# Substitutions in a nanobody against a cupin domain protein

The target is a cupin domain-containing protein from the Terrabacteria group, possibly a single domain of it.

Target sequence: MKIDFDAIPEERLEHFKDGEGCLVAKRYIDDSVTILNGYLEKGSSIGMHGHIGSTETVYVFKGVGKMICDGVEEPMTAGSVSYCPEGHTHSLVNTGDEPLYFMGVVPKVNGN

Starting nanobody: QVQLVESGGGLVQAGDSLRLSCAASGRTDRISIMGWFRQAPGKERERVASINVSDGSTDYADSVKGRFTISRDNAKRTLYLQMNTLKPEDTAVYYCAALLNDYRLYWGQGTQVTVSS

Here is the predicted structure of the unmutated complex.
């Protein structure tokens, strides 16, 4: 199924998860997954957060940033992929002068 | 803001059962999901089981399905892990974890489970 992000309203999310600045994003949400297509403005971040009952994959397609994974910094540039398993924490940070464009995929882990 | 204290670990033989407990205190009204994780020597920490506080849905690692049961007593603010048919491969430090509705993640100190053959 193709997701038509052009039909999804854009959200401006300040201090997302106690981060800095602004995340601008379109979010597709259903019972199984959240898929986020958006960008972090210059000087912005998604605050440090963890996962139980879900995981998160982040694909950066433009810009320069880092992912802080359980306190360890890893560079994120175009083509970089970061995976946060259950029981781990992470924070995406824009370290460049231009917006950091990324896609986030957050599947839920089903019981049974 | 949340404190987690595990108990119930010990040394047992293969085939035995153990029940782990995790007492939660502090802002426990903010907990959205709780879980059990384990770490064997020289291995990465792995998820064992989790329970959603709001709807009670559970999830298990394949290696423990049918042998382990996660449950929660909301009145006592206690998470349990019933471990049946224990195997030497289940030997690990077991950690209780809580994810709050603001996505902050809290850990207990861990309790050792040792399963001898």
């Amino acid at each position: 199924m193709k997701i038509d992000f052009d039909a999804i309203p854009e959200e401006r999310l300040e201090h997302f998860k106690d981060g800095e600045g602004c995340l601008v994003a379109k979010r597709y949400i259903d019972d199984s997954v959240t898929i986020l297509n958006g960008y972090l403005e210059k000087g912005s971040s998604i605050g440090m957060h963890g996962h139980i009952g879900s995981t998160e994959t982040v694909y950066v397609f433009k810009g320069v940033g880092k992912m802080i994974c359980d306190g360890v910094e890893e560079p994120m540039t175009a083509g970089s992929v970061s995976y946060c398993p259950e029981g781990h924490t992470h924070s995406l940070v824009n370290t460049g002068d231009e917006p950091l464009y990324f896609m986030g995929v957050v599947p839920k882990v089903n019981g049974n | 803001q949340v404190q987690l204290v595990e108990s119930g670990g010990g040394l047992v033989q293969a085939g035995d059962s153990l029940r782990l407990s995790c007492a939660a205190s502090g802002r426990t009204d903010r907990i959205s999901i709780m879980g059990w994780f384990r770490q064997a020597p020289g291995k990465e920490r792995e998820r064992v089981a989790s329970i959603n506080v709001s709807d009670g849905s559970t999830d298990y690692a394949d290696s423990v399905k049918g042998r382990f049961t996660i449950s929660r007593d909301n009145a006592k603010r206690t998470l349990y892990l019933q471990m049946n048919t224990l195997k030497p491969e289940d030997t690990a430090v077991y950690y209780c974890a809580a994810l709050l509705n603001d996505y902050r993640l809290y850990w207990g100190q861990g309790t050792q489970v040792t399963v001898s053959s």

Residues are numbered sequentially along each chain, not by an antibody scheme. All structures and binding outcomes here come from computation rather than experiment.

In the starting design, the nanobody's I33, F37, L99 and L105 gather around target I52. From CDR3, Y103 pairs its backbone with target G50, and R104 forms a salt bridge with target D18. Framework residues F37, R45 and W107 meet target G87, while R47 makes a salt bridge with target E86. In CDR2, T58 and D59 lie along the target loop from V109 to N112.

Each variant is compared with the baseline, the best design so far.

## 1. L to F at position 99

L99 in CDR3 rests against target G50, H51 and I52. Phenylalanine is predicted to impair binding severely. No reliable pose emerges, perhaps because the rigid ring does not fit the space leucine fills.

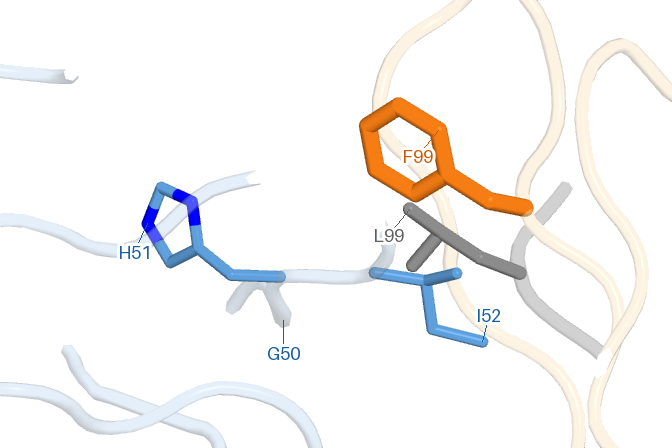
L to F at position 99 beside target G50, H51 and I52, with the old side chain gray, the new one orange and target residues blue. Throughout, dashed lines are the polar contacts of just the one model drawn; the description keeps to bonds found in a majority of the models.

## 2. S to T at position 50

The nanobody's S50, in CDR2, only grazes target I52. This substitution is predicted to impair binding. Threonine packs against I52, but R47 loses its packing with target E86, Y103 its packing with target H49, and T58 its backbone bond to target N112. The added methyl group may nudge the partners out of register.

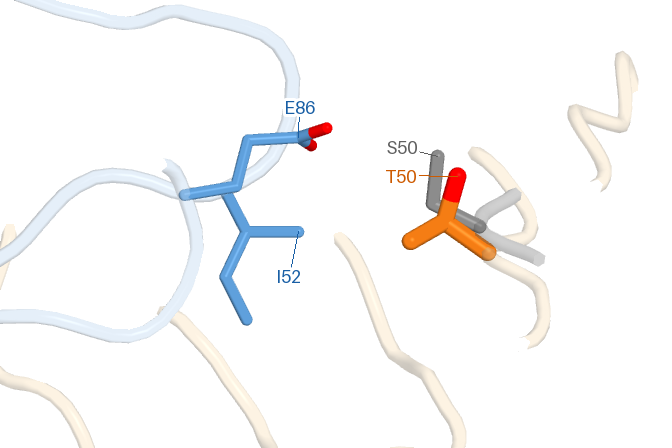
S to T at position 50, with target I52 and E86.

## 3. L to F at position 105

L105 in CDR3 touches target I52, G87 and T89. With phenylalanine, binding is predicted to be impaired. The ring keeps those contacts and adds target G50, while K65 replaces T58 in bonding to target N112. The extra contacts do not explain the decline, though a flat ring may fit less snugly.

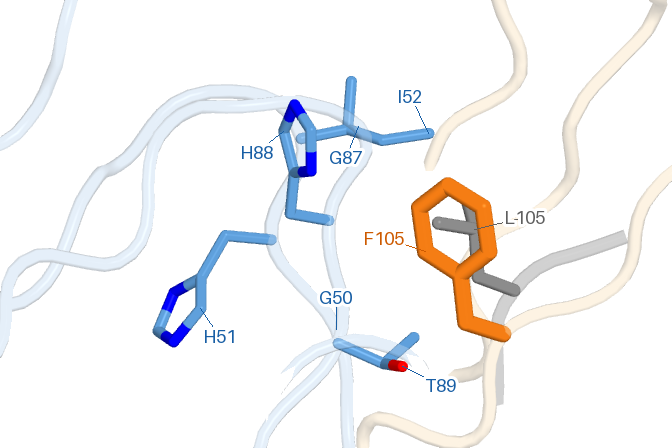
L to F at position 105, with target G50, I52, G87 and T89.

## 4. Y to Q at position 103

Y103 lies against target K17 and H49 and shares a backbone hydrogen bond with target G50. Glutamine is predicted to improve binding. It keeps the H49 contact and the backbone pairing, and adds hydrogen bonds to K17 and the G50 backbone. Elsewhere, D59 gains a bond to the backbone of target G111, and T58 loses its bond to target N112. A flexible amide that both donates and accepts hydrogen bonds probably suits this polar edge. The variant becomes the baseline.

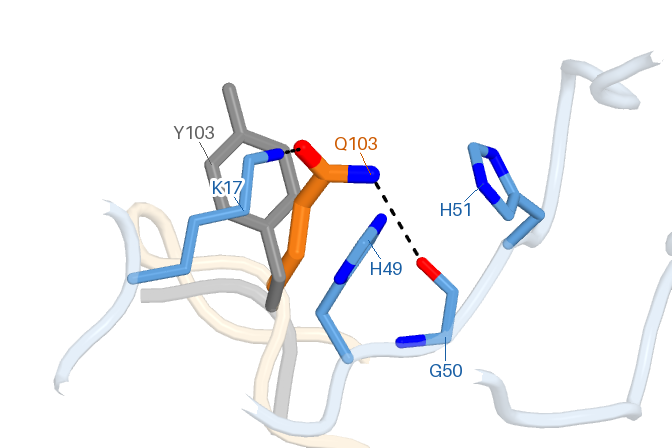
Y to Q at position 103, with target K17, H49 and G50.

## 5. L to D at position 105

In the current baseline, L105 contacts target G50, I52, G87 and T89. Aspartate is predicted to impair binding sharply, and the model finds no dependable pose. A likely cause is the loss of nonpolar surface, along with the cost of burying a charge beside I52.

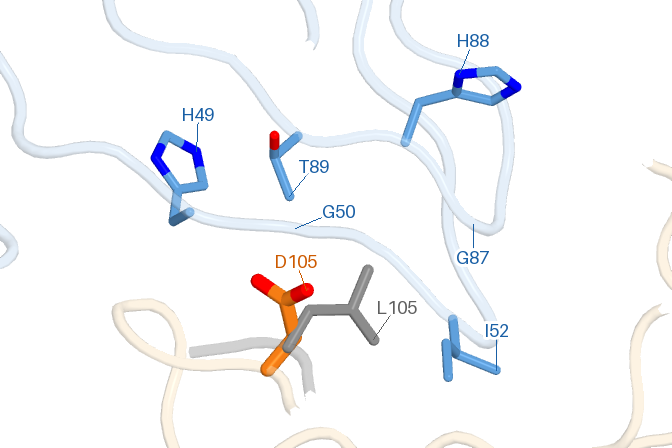
L to D at position 105, overlaid on the baseline pose with target G50, I52, G87 and T89.

## 6. L to R at position 99

Arginine replaces the leucine lying along target G50, H51 and I52. The prediction is a large impairment of binding, with no credible docked arrangement. A long, charged side chain seems ill suited to a spot where leucine has no acidic partner.

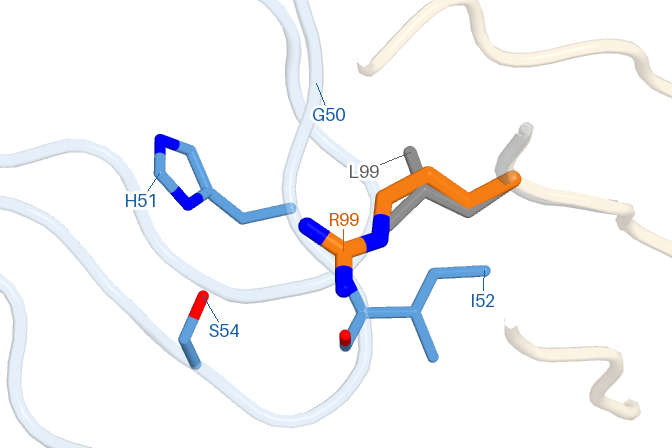
L to R at position 99, overlaid on the baseline pose with target G50, H51, I52 and S54.

## 7. L to M at position 99

Methionine takes over from leucine opposite the same target residues, G50 to I52. It is predicted to impair binding. The complex still forms, with M99 touching H51 and I52 but not G50. This suggests that leucine's branched end covers surface that an unbranched chain misses.

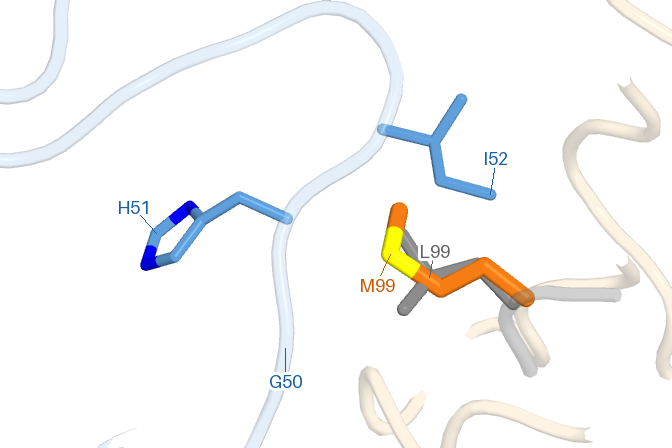
L to M at position 99, with target G50, H51 and I52.

## 8. L to Y at position 99

This variant exchanges L99, which meets target G50, H51 and I52, for tyrosine. Binding is predicted to be greatly impaired. As with phenylalanine, the pose is uncertain, consistent with too little room for an aromatic ring.

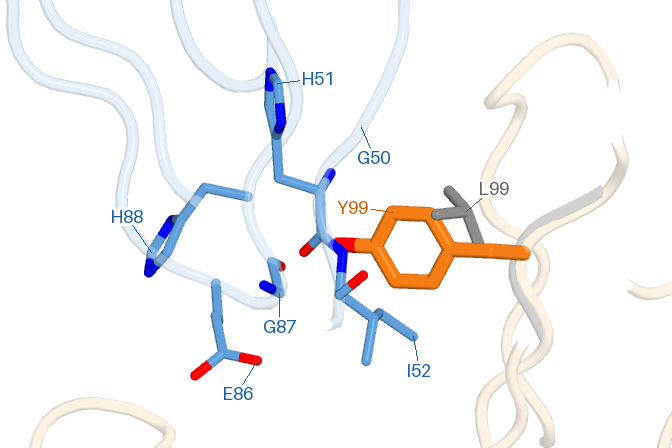
L to Y at position 99, overlaid on the baseline pose with target G50 to I52 and E86 to H88.

## 9. L to T at position 99

Threonine stands in for L99 at its contact with target G50 to I52. It is predicted to impair binding heavily, leaving no trustworthy pose. Bulk cannot be the only issue here: threonine is probably too short and polar to reproduce leucine's packing.

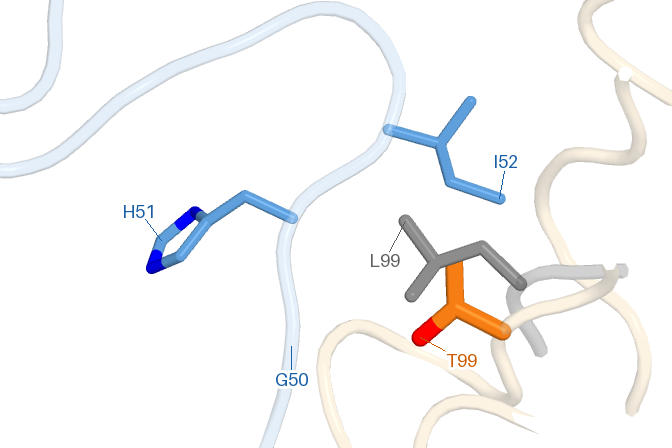
L to T at position 99, with target G50, H51 and I52.

## 10. L to Y at position 105

L105 sits among target G50, I52, G87 and T89. For tyrosine, a major impairment of binding is predicted. No convincing pose is found, whereas phenylalanine gave one in the starting design. The hydroxyl may add length and polarity that this site cannot accommodate.

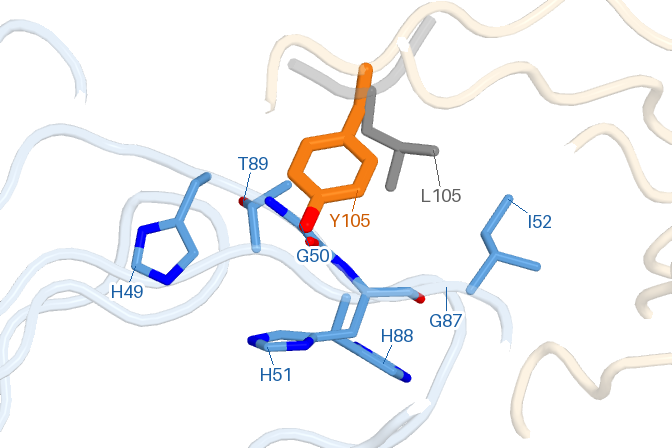
L to Y at position 105, overlaid on the baseline pose with target G50, I52, G87 and T89.

## 11. L to M at position 105

Methionine replaces the leucine that bridges target G50 and I52 on one side and G87 and T89 on the other. The substitution is predicted to impair binding. M105 retains these partners and also reaches target H51, so the contacts do not account for the result. Holding a more flexible chain in place may carry a cost.

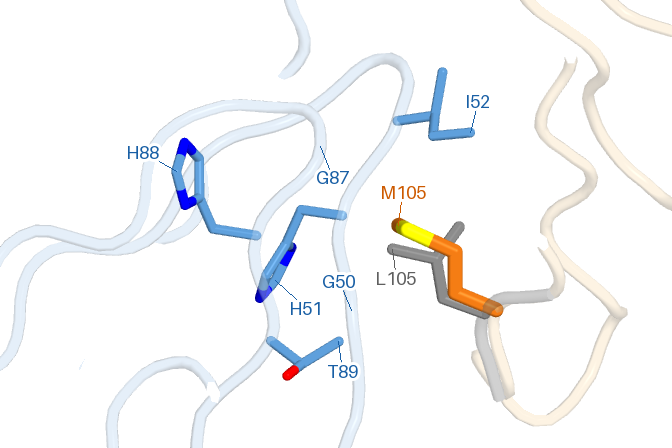
L to M at position 105, with target G50, H51, I52, G87 and T89.

## 12. R to M at position 104

R104 in CDR3 forms a salt bridge with target D18. Methionine is predicted to leave binding about the same. It makes no lasting target contact, and its neighbors adjust: D102 and Q103 form new bonds to target K17 in place of Q103's earlier one. L99 loses target H51, and D59 its bond to target G111. The new bonds may offset the losses, so the baseline stands.

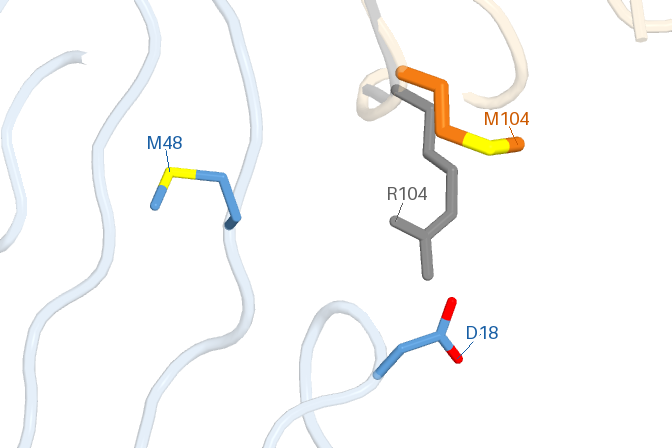
R to M at position 104, with target D18 and M48.

## 13. R to K at position 104

Lysine replaces the arginine paired with target D18. Binding is predicted to improve. K104 keeps the salt bridge and adds a hydrogen bond to the backbone of target M48. Its compact ammonium group can apparently serve both partners at once. This variant, carrying Q103 and K104, becomes the baseline.

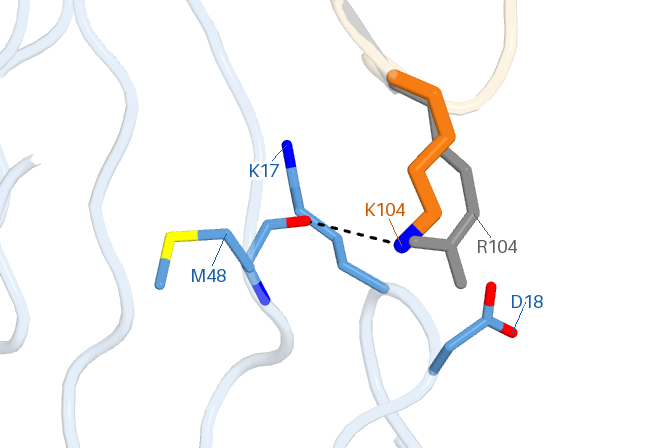
R to K at position 104, with target K17, D18 and M48.

## 14. A to D at position 98

A98 in CDR3 makes only a glancing contact with target I52. Aspartate is predicted to impair binding drastically. The nanobody adopts a different pose, in which D98 has no stable target contact. A charge so near the nonpolar cluster may destabilize the original arrangement.

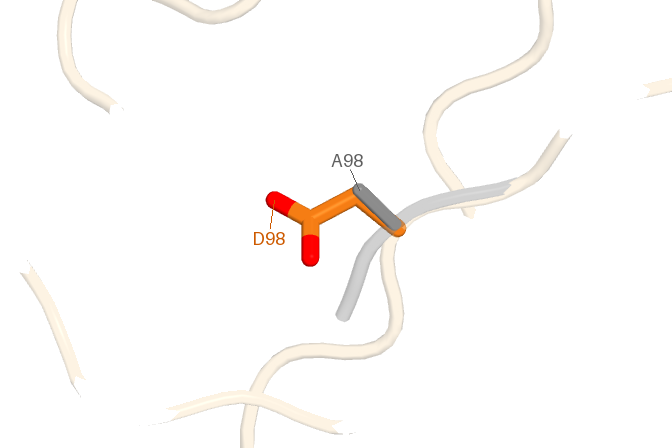
A to D at position 98, with the earlier nanobody overlaid on the variant's pose and no target residue near enough to draw.

## 15. L to I at position 105

L105, in contact with target G50, I52, G87 and T89, changes to its isomer. Isoleucine is predicted to impair binding. I105 no longer reaches T89, L99 loses target G50 and H51, and K65 loses its bond to target N112, although D102 and Q103 gain contacts with target K17. Branching closer to the backbone seems to disturb the packing at both 99 and 105.

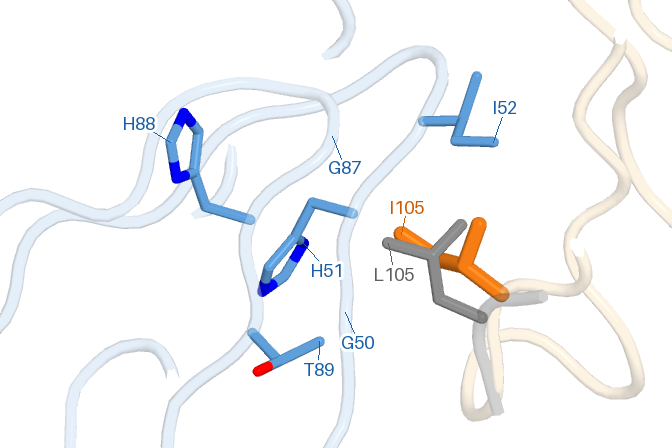
L to I at position 105, with target G50, H51, I52, G87 and T89.

## 16. D to S at position 59

D59 lies against target V109, N110 and G111 and bonds to the G111 backbone, but sits near the like charge of target E86. Little change in binding is predicted with serine. S59 touches only N110, and K65 loses its bond to target N112. Relief of the repulsion may balance the lost contacts. The baseline keeps D59.

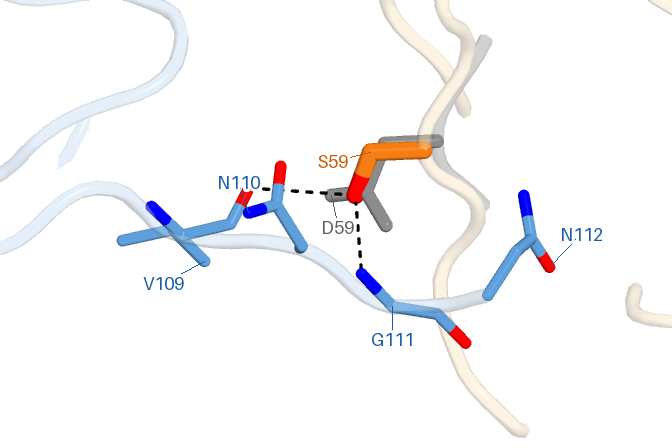
D to S at position 59, with target V109, N110, G111 and N112.

## The resulting design

The best design is variant 13, combining Y to Q at position 103 with R to K at position 104. Its interface is modelled with confidence, and it is predicted to improve binding over the start.

Final nanobody: QVQLVESGGGLVQAGDSLRLSCAASGRTDRISIMGWFRQAPGKERERVASINVSDGSTDYADSVKGRFTISRDNAKRTLYLQMNTLKPEDTAVYYCAALLNDQKLYWGQGTQVTVSS

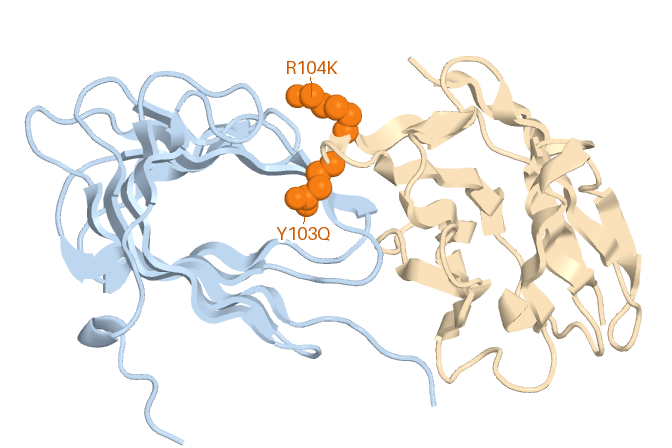
The whole final complex, with the target pale blue, the nanobody pale orange and the side chains that differ from the start as orange spheres.

## What this target wants

The predictions favor a closely fitted nonpolar cluster around target I52, with leucine at nanobody positions 99 and 105. Every replacement tried at either position is predicted to impair binding, methionine included, so shape appears to matter as well as hydrophobicity. I33, F37, R47 and W107 also contribute contacts, but remain untested.

At the polar edge, the predictions favor flexible side chains that can hydrogen bond to the target's exposed backbone: glutamine at 103 for target K17 and G50, and lysine at 104 for target D18 and M48. The salt bridge alone appears replaceable, and position 59 accepts either aspartate or serine.

The changes to avoid are rings, charges or short polar side chains at 99 and 105, threonine in place of serine at 50, and aspartate in place of alanine at 98.